Q: The target is a Sel1 repeat family protein from Erythrobacteraceae, possibly a single domain of it: MNGLRFFGAIALSLGLAVPVKAQDAVPDNTEMAAMFEADQSQRSEDIEDHEAAARADAARRQRTRELLEAGELKTGADYFGAAFIFQHGGEPRDYLLAHAMAVRSLGLGYKDAEWIAAATLDRYLQSVGQPQIYGTQYRFPNEGGVTMEPYDRAILVDSLRKVTGAGDLASQERKLEEYARLVSGGDGQASE

The starting design is a 63-residue minibinder: MSKIIKEFVFSLDKKQIKELGEYLQKRLKELKKSKGKDSKEYKRVRKIAIWTIKQYGLSSFEF

A model of the two together, with the target as the first chain:
Amino acid sequence: MNGLRFFGAIALSLGLAVPVKAQDAVPDNTEMAAMFEADQSQRSEDIEDHEAAARADAARRQRTRELLEAGELKTGADYFGAAFIFQHGGEPRDYLLAHAMAVRSLGLGYKDAEWIAAATLDRYLQSVGQPQIYGTQYRFPNEGGVTMEPYDRAILVDSLRKVTGAGDLASQERKLEEYARLVSGGDGQASE
Amino acid sequence: MSKIIKEFVFSLDKKQIKELGEYLQKRLKELKKSKGKDSKEYKRVRKIAIWTIKQYGLSSFEF
Repeated sequence: MNGLRFFGAIALSLGLAVPVKAQDAVPDNTEMAAMFEADQSQRSEDIEDHEAAARADAARRQRTRELLEAGELKTGADYFGAAFIFQHGGEPRDYLLAHAMAVRSLGLGYKDAEWIAAATLDRYLQSVGQPQIYGTQYRFPNEGGVTMEPYDRAILVDSLRKVTGAGDLASQERKLEEYARLVSGGDGQASE
Repeated sequence: MSKIIKEFVFSLDKKQIKELGEYLQKRLKELKKSKGKDSKEYKRVRKIAIWTIKQYGLSSFEF
């Protein structure tokens, strides 16, 4: 979710009581890190040639798949970056693959993957006509306004939504109202 | 443009961003007729629309 929390984390939080000289952590894949950085930069910068940007997205997905098949993705950060890269394919199967990467990232202890794991599942569900379950997705229907529908609010409980970073249902309703006001022309200060 | 709306837009995928762009264009037309291009409402939406277009190459939209 917070794409702005890009790169503060280093492997300092492994949680092991290990002497400094006993062993080194498994290093992140530097090619994956560079591709993730390029992926995120492309989202935050003006794009002059959109066909070239789409080709770059596709090239990163292809290269990430090659690394995955070769066993070169090893750390939580590697899989975290892969999740973002794969989801940009935009098809239901891309969301499923990205979700699998996010789950692997979490399994390796990379807590920053909580939101992307929830988001890729919710995107997949809505992409196949099913309701989202965490509340990570917002839509802009032709009828106007902002909506989270379709949304099955009953299948999960708020403690599960909070862990993923989607927030509880009450906070999501406040966010929905604020987003609707802002995109319609309302004053953002009134919503603090 | 507020931090809140930037974070919101960054959380959207390509399809959702296209939907947002179409909504913003429609909203600007409505505000132009109802409140005029000099209104605070029109200017706020236009700022979001311009930033969103730059992010995702929606150059076909006019404002």

Where do they meet?

A: The binder's first helix lies against target Tyr138, Phe140, Tyr179 and Leu182. Its second runs along the target loop from Gln137 to Gly144, and its third reaches target Ser184 to Asp187 and Arg43 to Asp46. All structures and binding changes here are a model's predictions, not observations.

Q: The first round swaps binder Lys33 to Glu. What happens?

A: The prediction is essentially unchanged. Neither side chain at this second-helix position keeps a contact with the target, which probably explains why reversing the charge matters so little. The starting design remains the template, the best so far, on which each round builds.

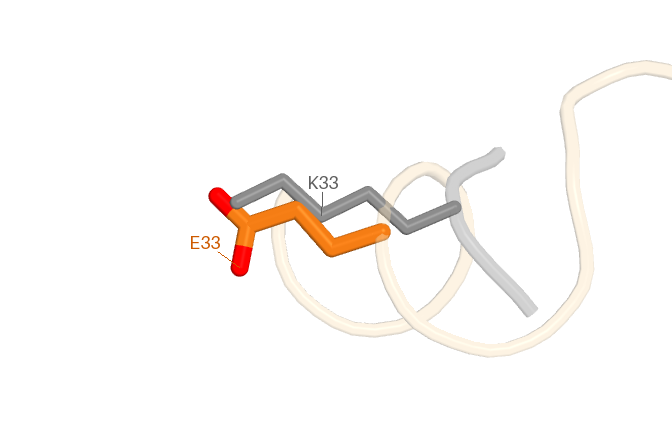
Binder Lys33 to Glu, with the old side chain gray and the new one orange; target residues, blue in close-ups, are too distant to appear. Each close-up shows one of several predicted models, with close polar atoms joined by dashes; a bond that most other predictions lack is treated as absent in the text.

Q: What about Asp13 to Phe with Gln55 to Phe?

A: The pair is far inferior by the score and is dropped. Binder Asp13, in a loop, hydrogen-bonds to target Tyr95, and Gln55, in the third helix, to the backbone of target Arg43. Phenylalanine can make neither bond, but the variant cannot be placed reliably, so the cause is uncertain.

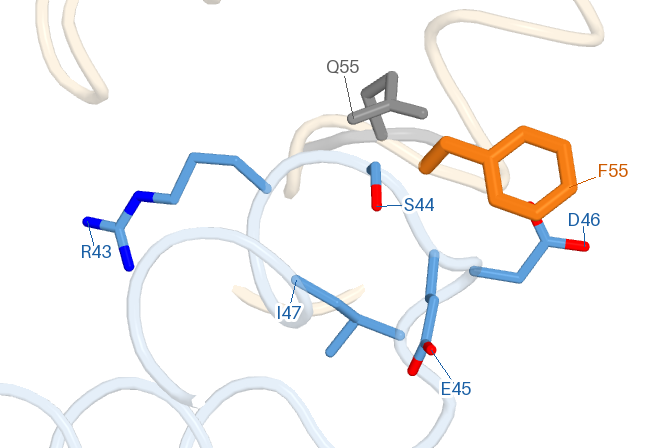
Binder Gln55 to Phe, overlaid on the earlier pose, beside target Arg43 to Ile47.

Q: And Glu41 to Leu, in the third helix?

A: The modelled interface deteriorates sharply, leaving no dependable docking position. Binder Glu41 only rests against target Gly185, which hardly explains so large a loss. The glutamate stays.

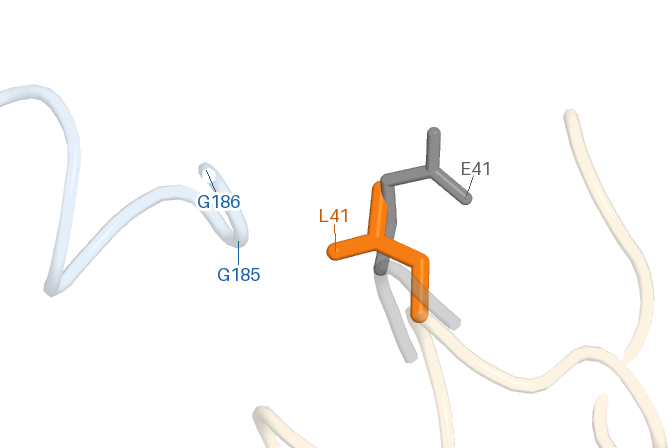
Binder Glu41 to Leu, overlaid on the earlier pose, near target Gly185 and Gly186.

Q: How does Lys15 to Glu fare?

A: It comes out ahead in the prediction and enters the template. Binder Lys15, early in the second helix, puts a positive charge near target Arg139. Glutamate only grazes that arginine, so relief from repulsion is the likely benefit. Binder Lys54 loses its contact with target Asp46.

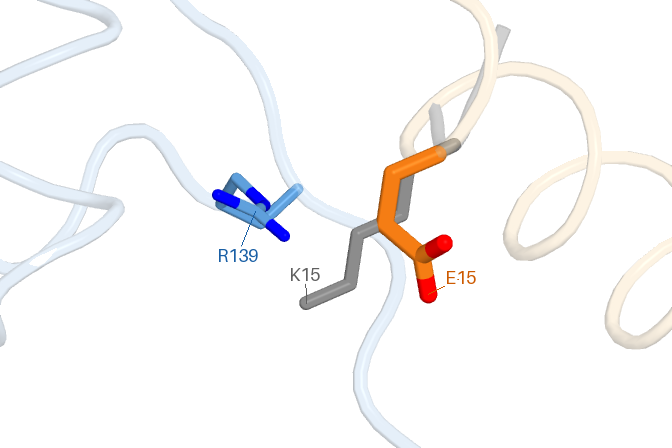
Binder Lys15 to Glu beside target Arg139.

Q: Next is Arg44 to Lys, in the third helix.

A: That falls far behind in the prediction and is not kept. Binder Arg44 hydrogen-bonds to the backbone of target Gly185. Lysine keeps the charge and still touches that glycine, but loses the bond. The shorter reach may matter in this template, though it need not in every setting.

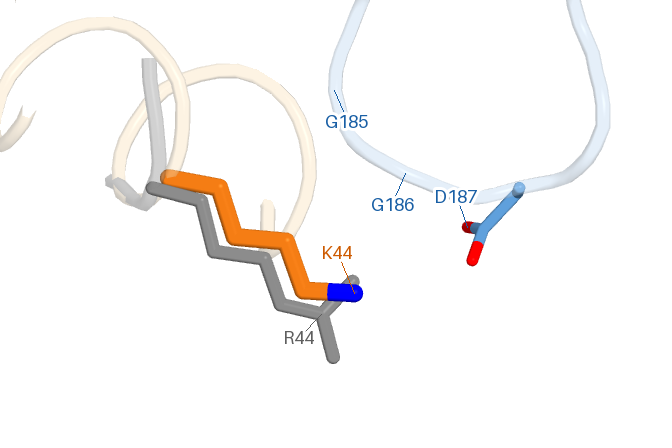
Binder Arg44 to Lys near target Gly185, Gly186 and Asp187.

Q: What do Val9 to Ile and Asp13 to Thr do together?

A: The modelled interface improves, and both carry forward. Binder position 9, in the first helix, has no lasting target contact either way. Thr13 gives up the hydrogen bond to target Tyr95 but stays against target Arg123, while binder Glu15 gains a salt bridge to target Arg139. The Tyr95 bond appears dispensable, though neither swap can be credited alone.

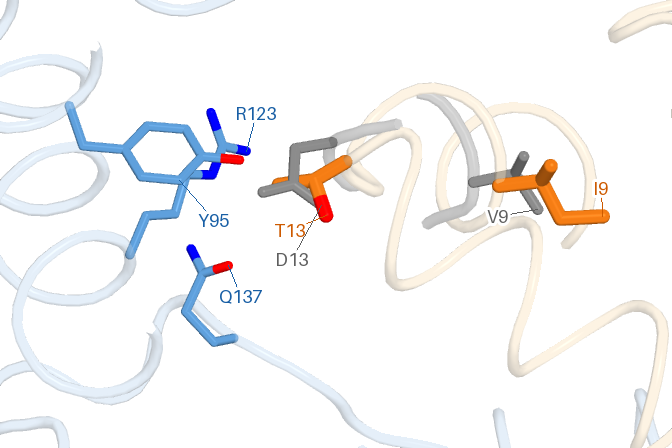
Binder Asp13 to Thr and Val9 to Ile, with target Tyr95, Arg123 and Gln137.

Q: And Ile5 to Leu with Ser60 to Pro?

A: This pair is superior by the score and joins the template. In the first helix, binder Leu5 keeps isoleucine's contact with target Leu182 but leaves target Val183, which binder Ile48 now meets. Binder Glu41 parts from target Gly185, and loop position 60 stays clear of the target. Better hydrophobic fit or a stiffer loop could be responsible.

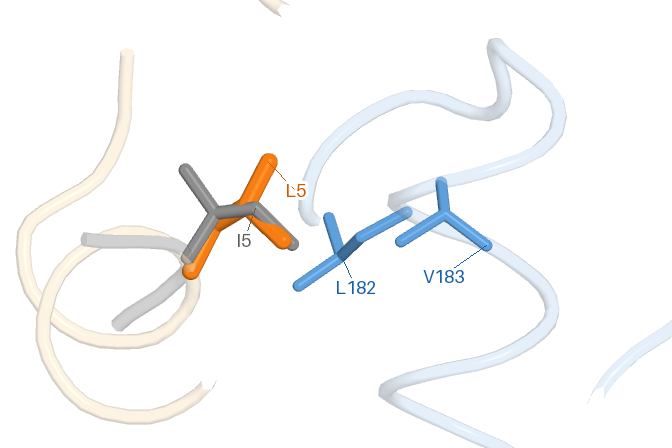
Binder Ile5 to Leu beside target Leu182 and Val183.

Q: What follows from Glu19 to Asp, Arg27 to Met and Arg44 to Gln?

A: The design is much inferior by the score, so the template stands. In the second helix, binder Glu19 forms a salt bridge with target Arg139 and bonds to the target's Phe140 backbone. Binder Arg27 and Arg44 bond to the backbone at target Ser184 and Gly185. Shortening or neutralizing these side chains together plausibly removes too much anchoring, but no trustworthy complex emerges to show it.

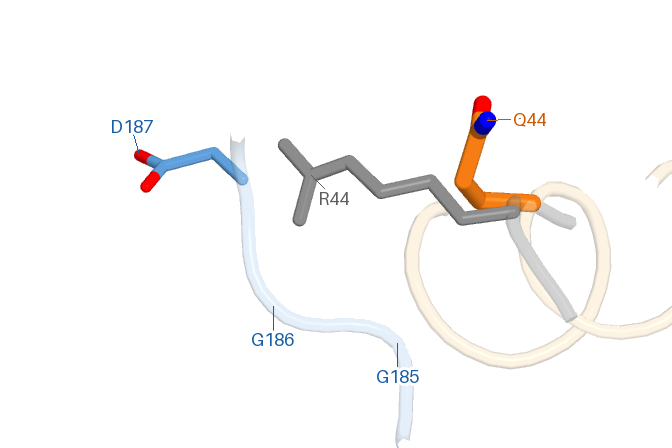
Binder Arg44 to Gln, overlaid on the earlier pose, near target Gly185 to Asp187.

Q: How about Glu22 to Asp, Arg44 to Lys and Gln55 to Lys?

A: They come out about level, and none is adopted. Binder position 22, in the second helix, loses a faint touch on target Asn142. Lys44 again lacks the bond to target Gly185, while Lys55 bonds to the backbone of target Arg43 as well as Glu45, which glutamine already reaches. Gains and losses may cancel, or this template may simply tolerate Lys44.

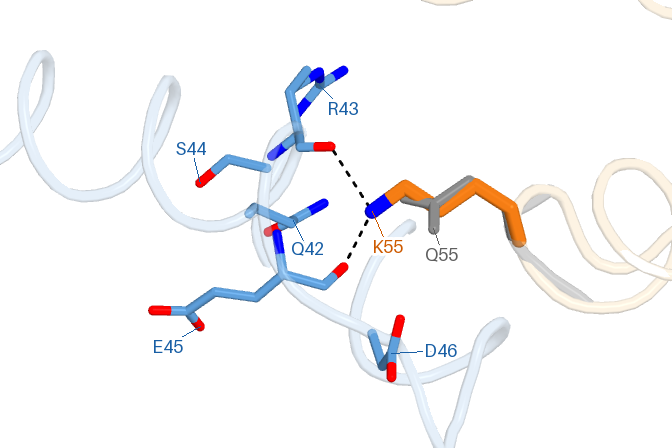
Binder Gln55 to Lys beside target Gln42 to Asp46.

Q: Then Thr13 to Gly, Arg44 to Glu and Ile48 to Gln?

A: The modelled interface deteriorates badly, and the swaps are discarded. Binder Gly13 scarcely reaches target Arg123. Glu44 loses the bond to target Gly185 and brings negative charge toward target Asp187, which is probably unfavorable. Gln48, in the third helix, stays against target Val183 and adds a bond to the target's Leu182 backbone, without rescuing the combination.

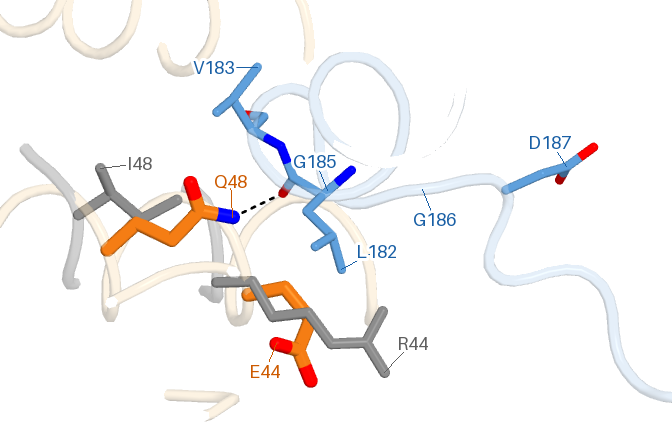
Binder Ile48 to Gln and Arg44 to Glu, with target Leu182, Val183 and Gly185 to Asp187.

Q: What of Phe10 to Leu, Gln55 to Lys and Tyr56 to Phe?

A: The trio comes out ahead in the prediction and becomes the template. Binder positions 10 and 56 only brush target Arg43 and His50, respectively, before and after. Lys55 again bonds to the backbone of both target Arg43 and Glu45. Its long, positive side chain plausibly suits this acidic stretch, but its share of the gain is not isolated.

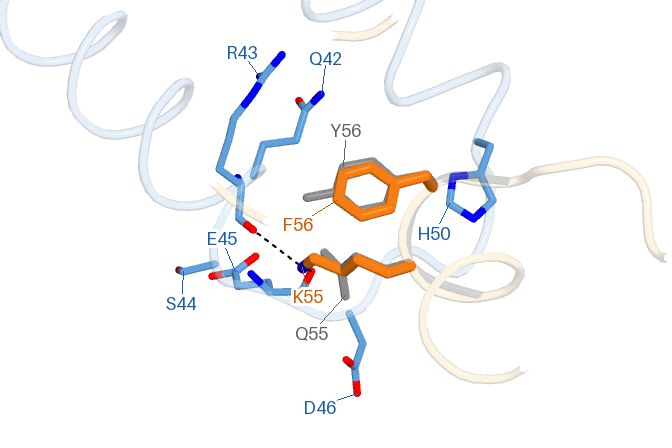
Binder Gln55 to Lys and Tyr56 to Phe, with target Gln42 to Asp46 and His50.

Q: And Arg44 to Lys alone, on this template?

A: The score hardly moves, and arginine stays. Lysine still touches target Gly185 but loses the backbone bond there and a salt bridge to target Asp187. The contacts don't explain why the earlier penalty disappears; perhaps the rest of the interface now compensates.

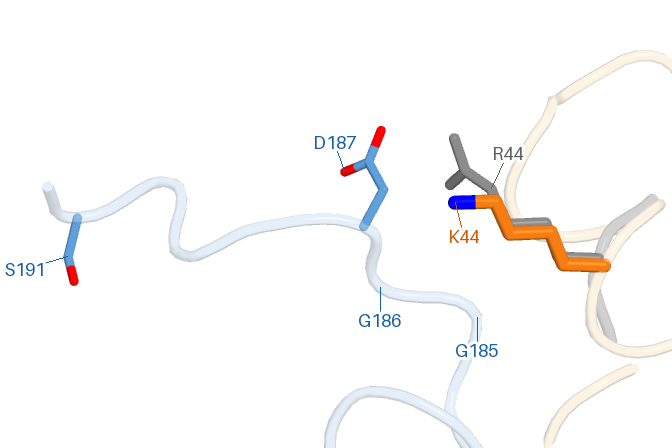
Binder Arg44 to Lys with target Gly185 to Asp187 and Ser191.

Q: What happens with Lys26 to Gln and Leu31 to Phe, in the second helix?

A: They are inferior by the score and are left out. Binder Gln26 loses lysine's bond to the target's Asn142 backbone, while position 31 just skims target Ser184 either way. Nearby contacts shift too: binder Ile4 leaves target Glu178 and Tyr179 for Leu182, and binder Val45 leaves target Ser184. Either the lost bond or the added bulk could be responsible.

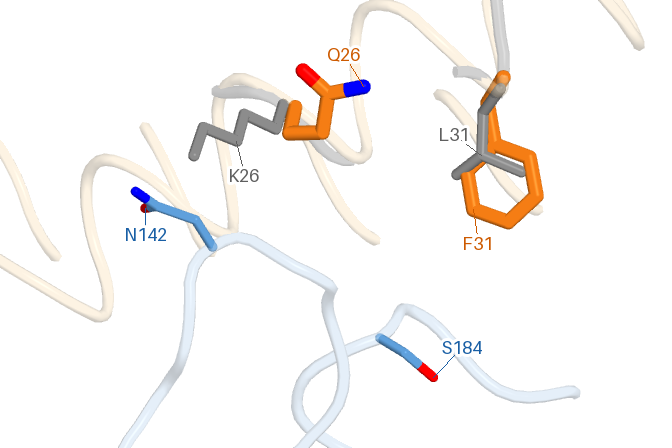
Binder Lys26 to Gln and Leu31 to Phe, with target Asn142 and Ser184.

Q: And Phe8 to Asn, Glu22 to Leu and Leu31 to Phe?

A: These land far behind in the prediction, with no credible bound arrangement, and are dropped. Binder Phe8, in the first helix, nestles among target Tyr138, Phe140 and Tyr179. Small, polar asparagine would fill that aromatic patch poorly, making it the main suspect, though the other swaps may contribute.

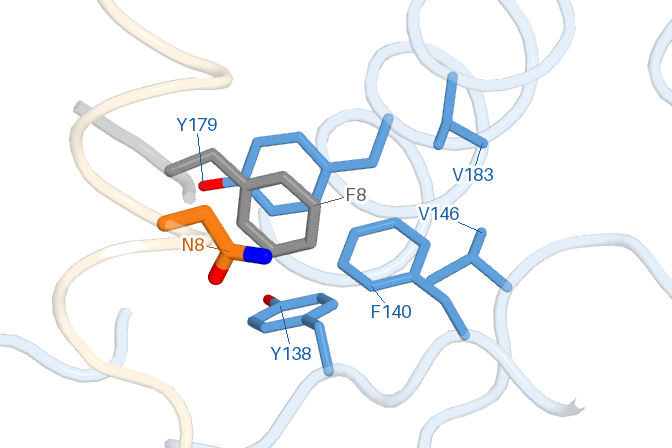
Binder Phe8 to Asn, overlaid on the earlier pose, among target Tyr138, Phe140, Val146, Tyr179 and Val183.

Q: What does Glu22 to Leu do by itself?

A: The modelled interface holds steady, so the template is unchanged. Only a marginal contact with target Asn142 disappears. This suggests the previous round's loss owes more to binder positions 8 or 31.

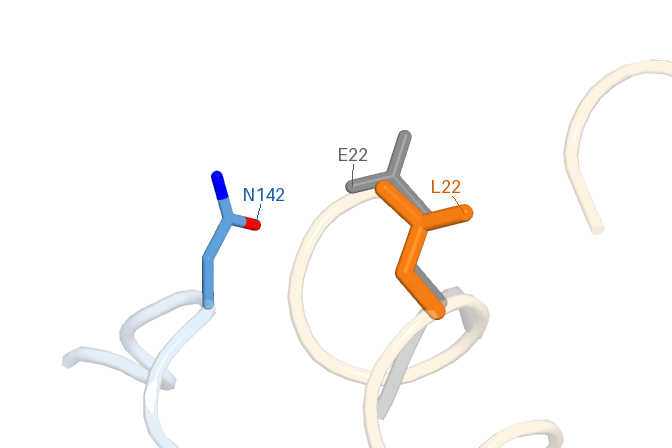
Binder Glu22 to Leu near target Asn142.

Q: And Val45 to Asn, in the third helix?

A: It comes out behind in the prediction, and valine stays. Binder Val45 sits against target Ser184, whereas asparagine hydrogen-bonds to that residue's backbone. Binder Ile4 and Phe8 gain contacts, but Tyr23 loses target Gly145. The new bond may not repay the cost of putting a polar group where a nonpolar one fits.

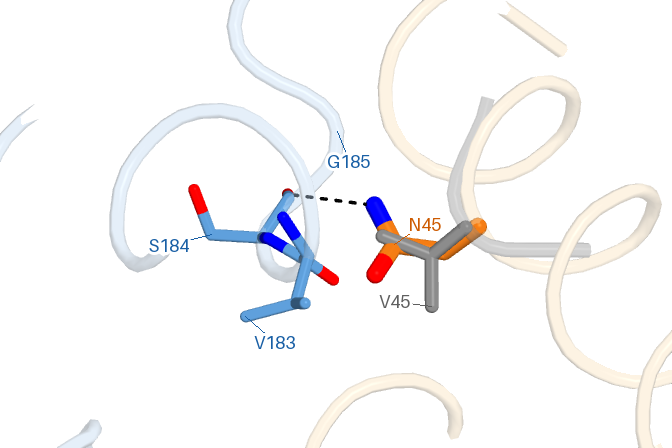
Binder Val45 to Asn beside target Val183, Ser184 and Gly185.

Q: How do Lys14 to Asp, Glu19 to Asp and Gly57 to Asn fare?

A: The modelled interface deteriorates, and none is retained. Binder Asp14 loses lysine's bond to the target's His88 backbone. Asp19, apparently too short, loses the salt bridge to target Arg139 and the bond to target Phe140; binder Glu15 loses its bridge too. In the binder's end loop, Asn57 adds contacts with target Ile47 and Glu48, and Lys55 gains a salt bridge to target Asp46, but these seem insufficient compensation.

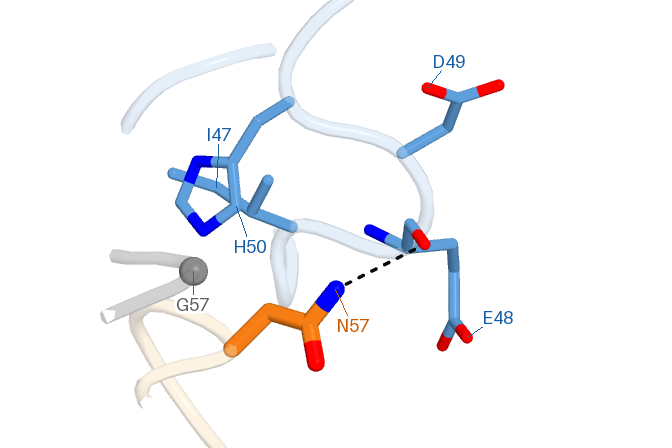
Binder Gly57 to Asn beside target Ile47 to His50.

Q: What about Phe56 to Tyr?

A: It is about even by the score, so phenylalanine stays. Both rings make only glancing contact with target His50. Since restoring the hydroxyl matters so little, the earlier three-swap gain probably comes from binder Leu10, Lys55 or both.

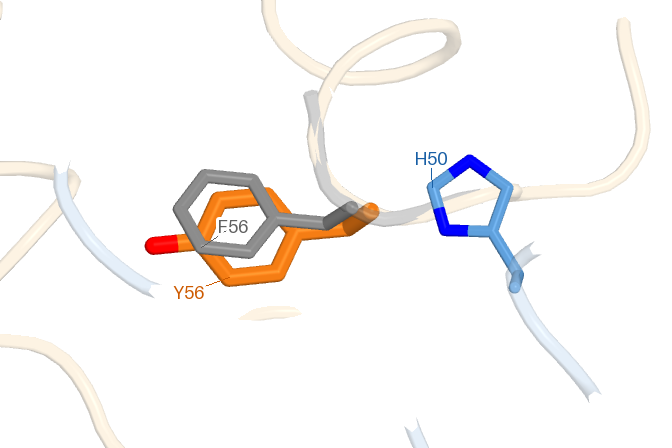
Binder Phe56 to Tyr near target His50.

Q: Which design is best overall?

A: The template carrying Leu5, Ile9, Leu10, Thr13, Glu15, Lys55, Phe56 and Pro60. It is far superior to the start by the score, with a confidently predicted interface: MSKILKEFILSLTKEQIKELGEYLQKRLKELKKSKGKDSKEYKRVRKIAIWTIKKFGLSPFEF

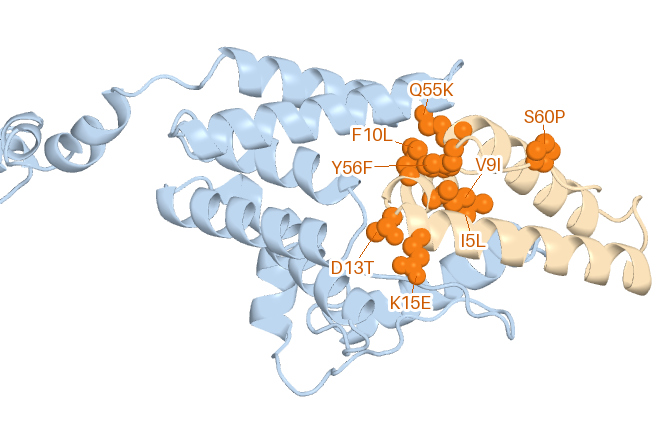
The final complex, with the target pale blue, the binder pale orange and side chains differing from the start as orange spheres.

Q: So what does this target want from a binder?

A: The predictions favor a hydrophobic center: binder Phe8 in the target's aromatic patch, Leu12 and Leu20 on target Phe140, and Ile4, Leu5, Tyr23, Val45 and Ile48 along target Glu178 to Ser184. Several of these are never varied, so their role is inferred from contacts.

Around that center, they favor glutamates at binder positions 15 and 19, facing target Arg139, and long, positive side chains at 14, 26, 27, 44 and 55, reaching the target's backbone. The evidence at 14, 19, 26, 27 and 55 comes from combined swaps, and arginine is more dependable than lysine at 44. Binder positions 22, 33 and 56 tolerate the individual swaps tried.

They disfavor positive charge at binder position 15, leucine at 41 and asparagine at 45. Less certainly, they argue against losing the ring at 8, shortening 19, making 44 acidic, or placing phenylalanine at 13, 31 or 55.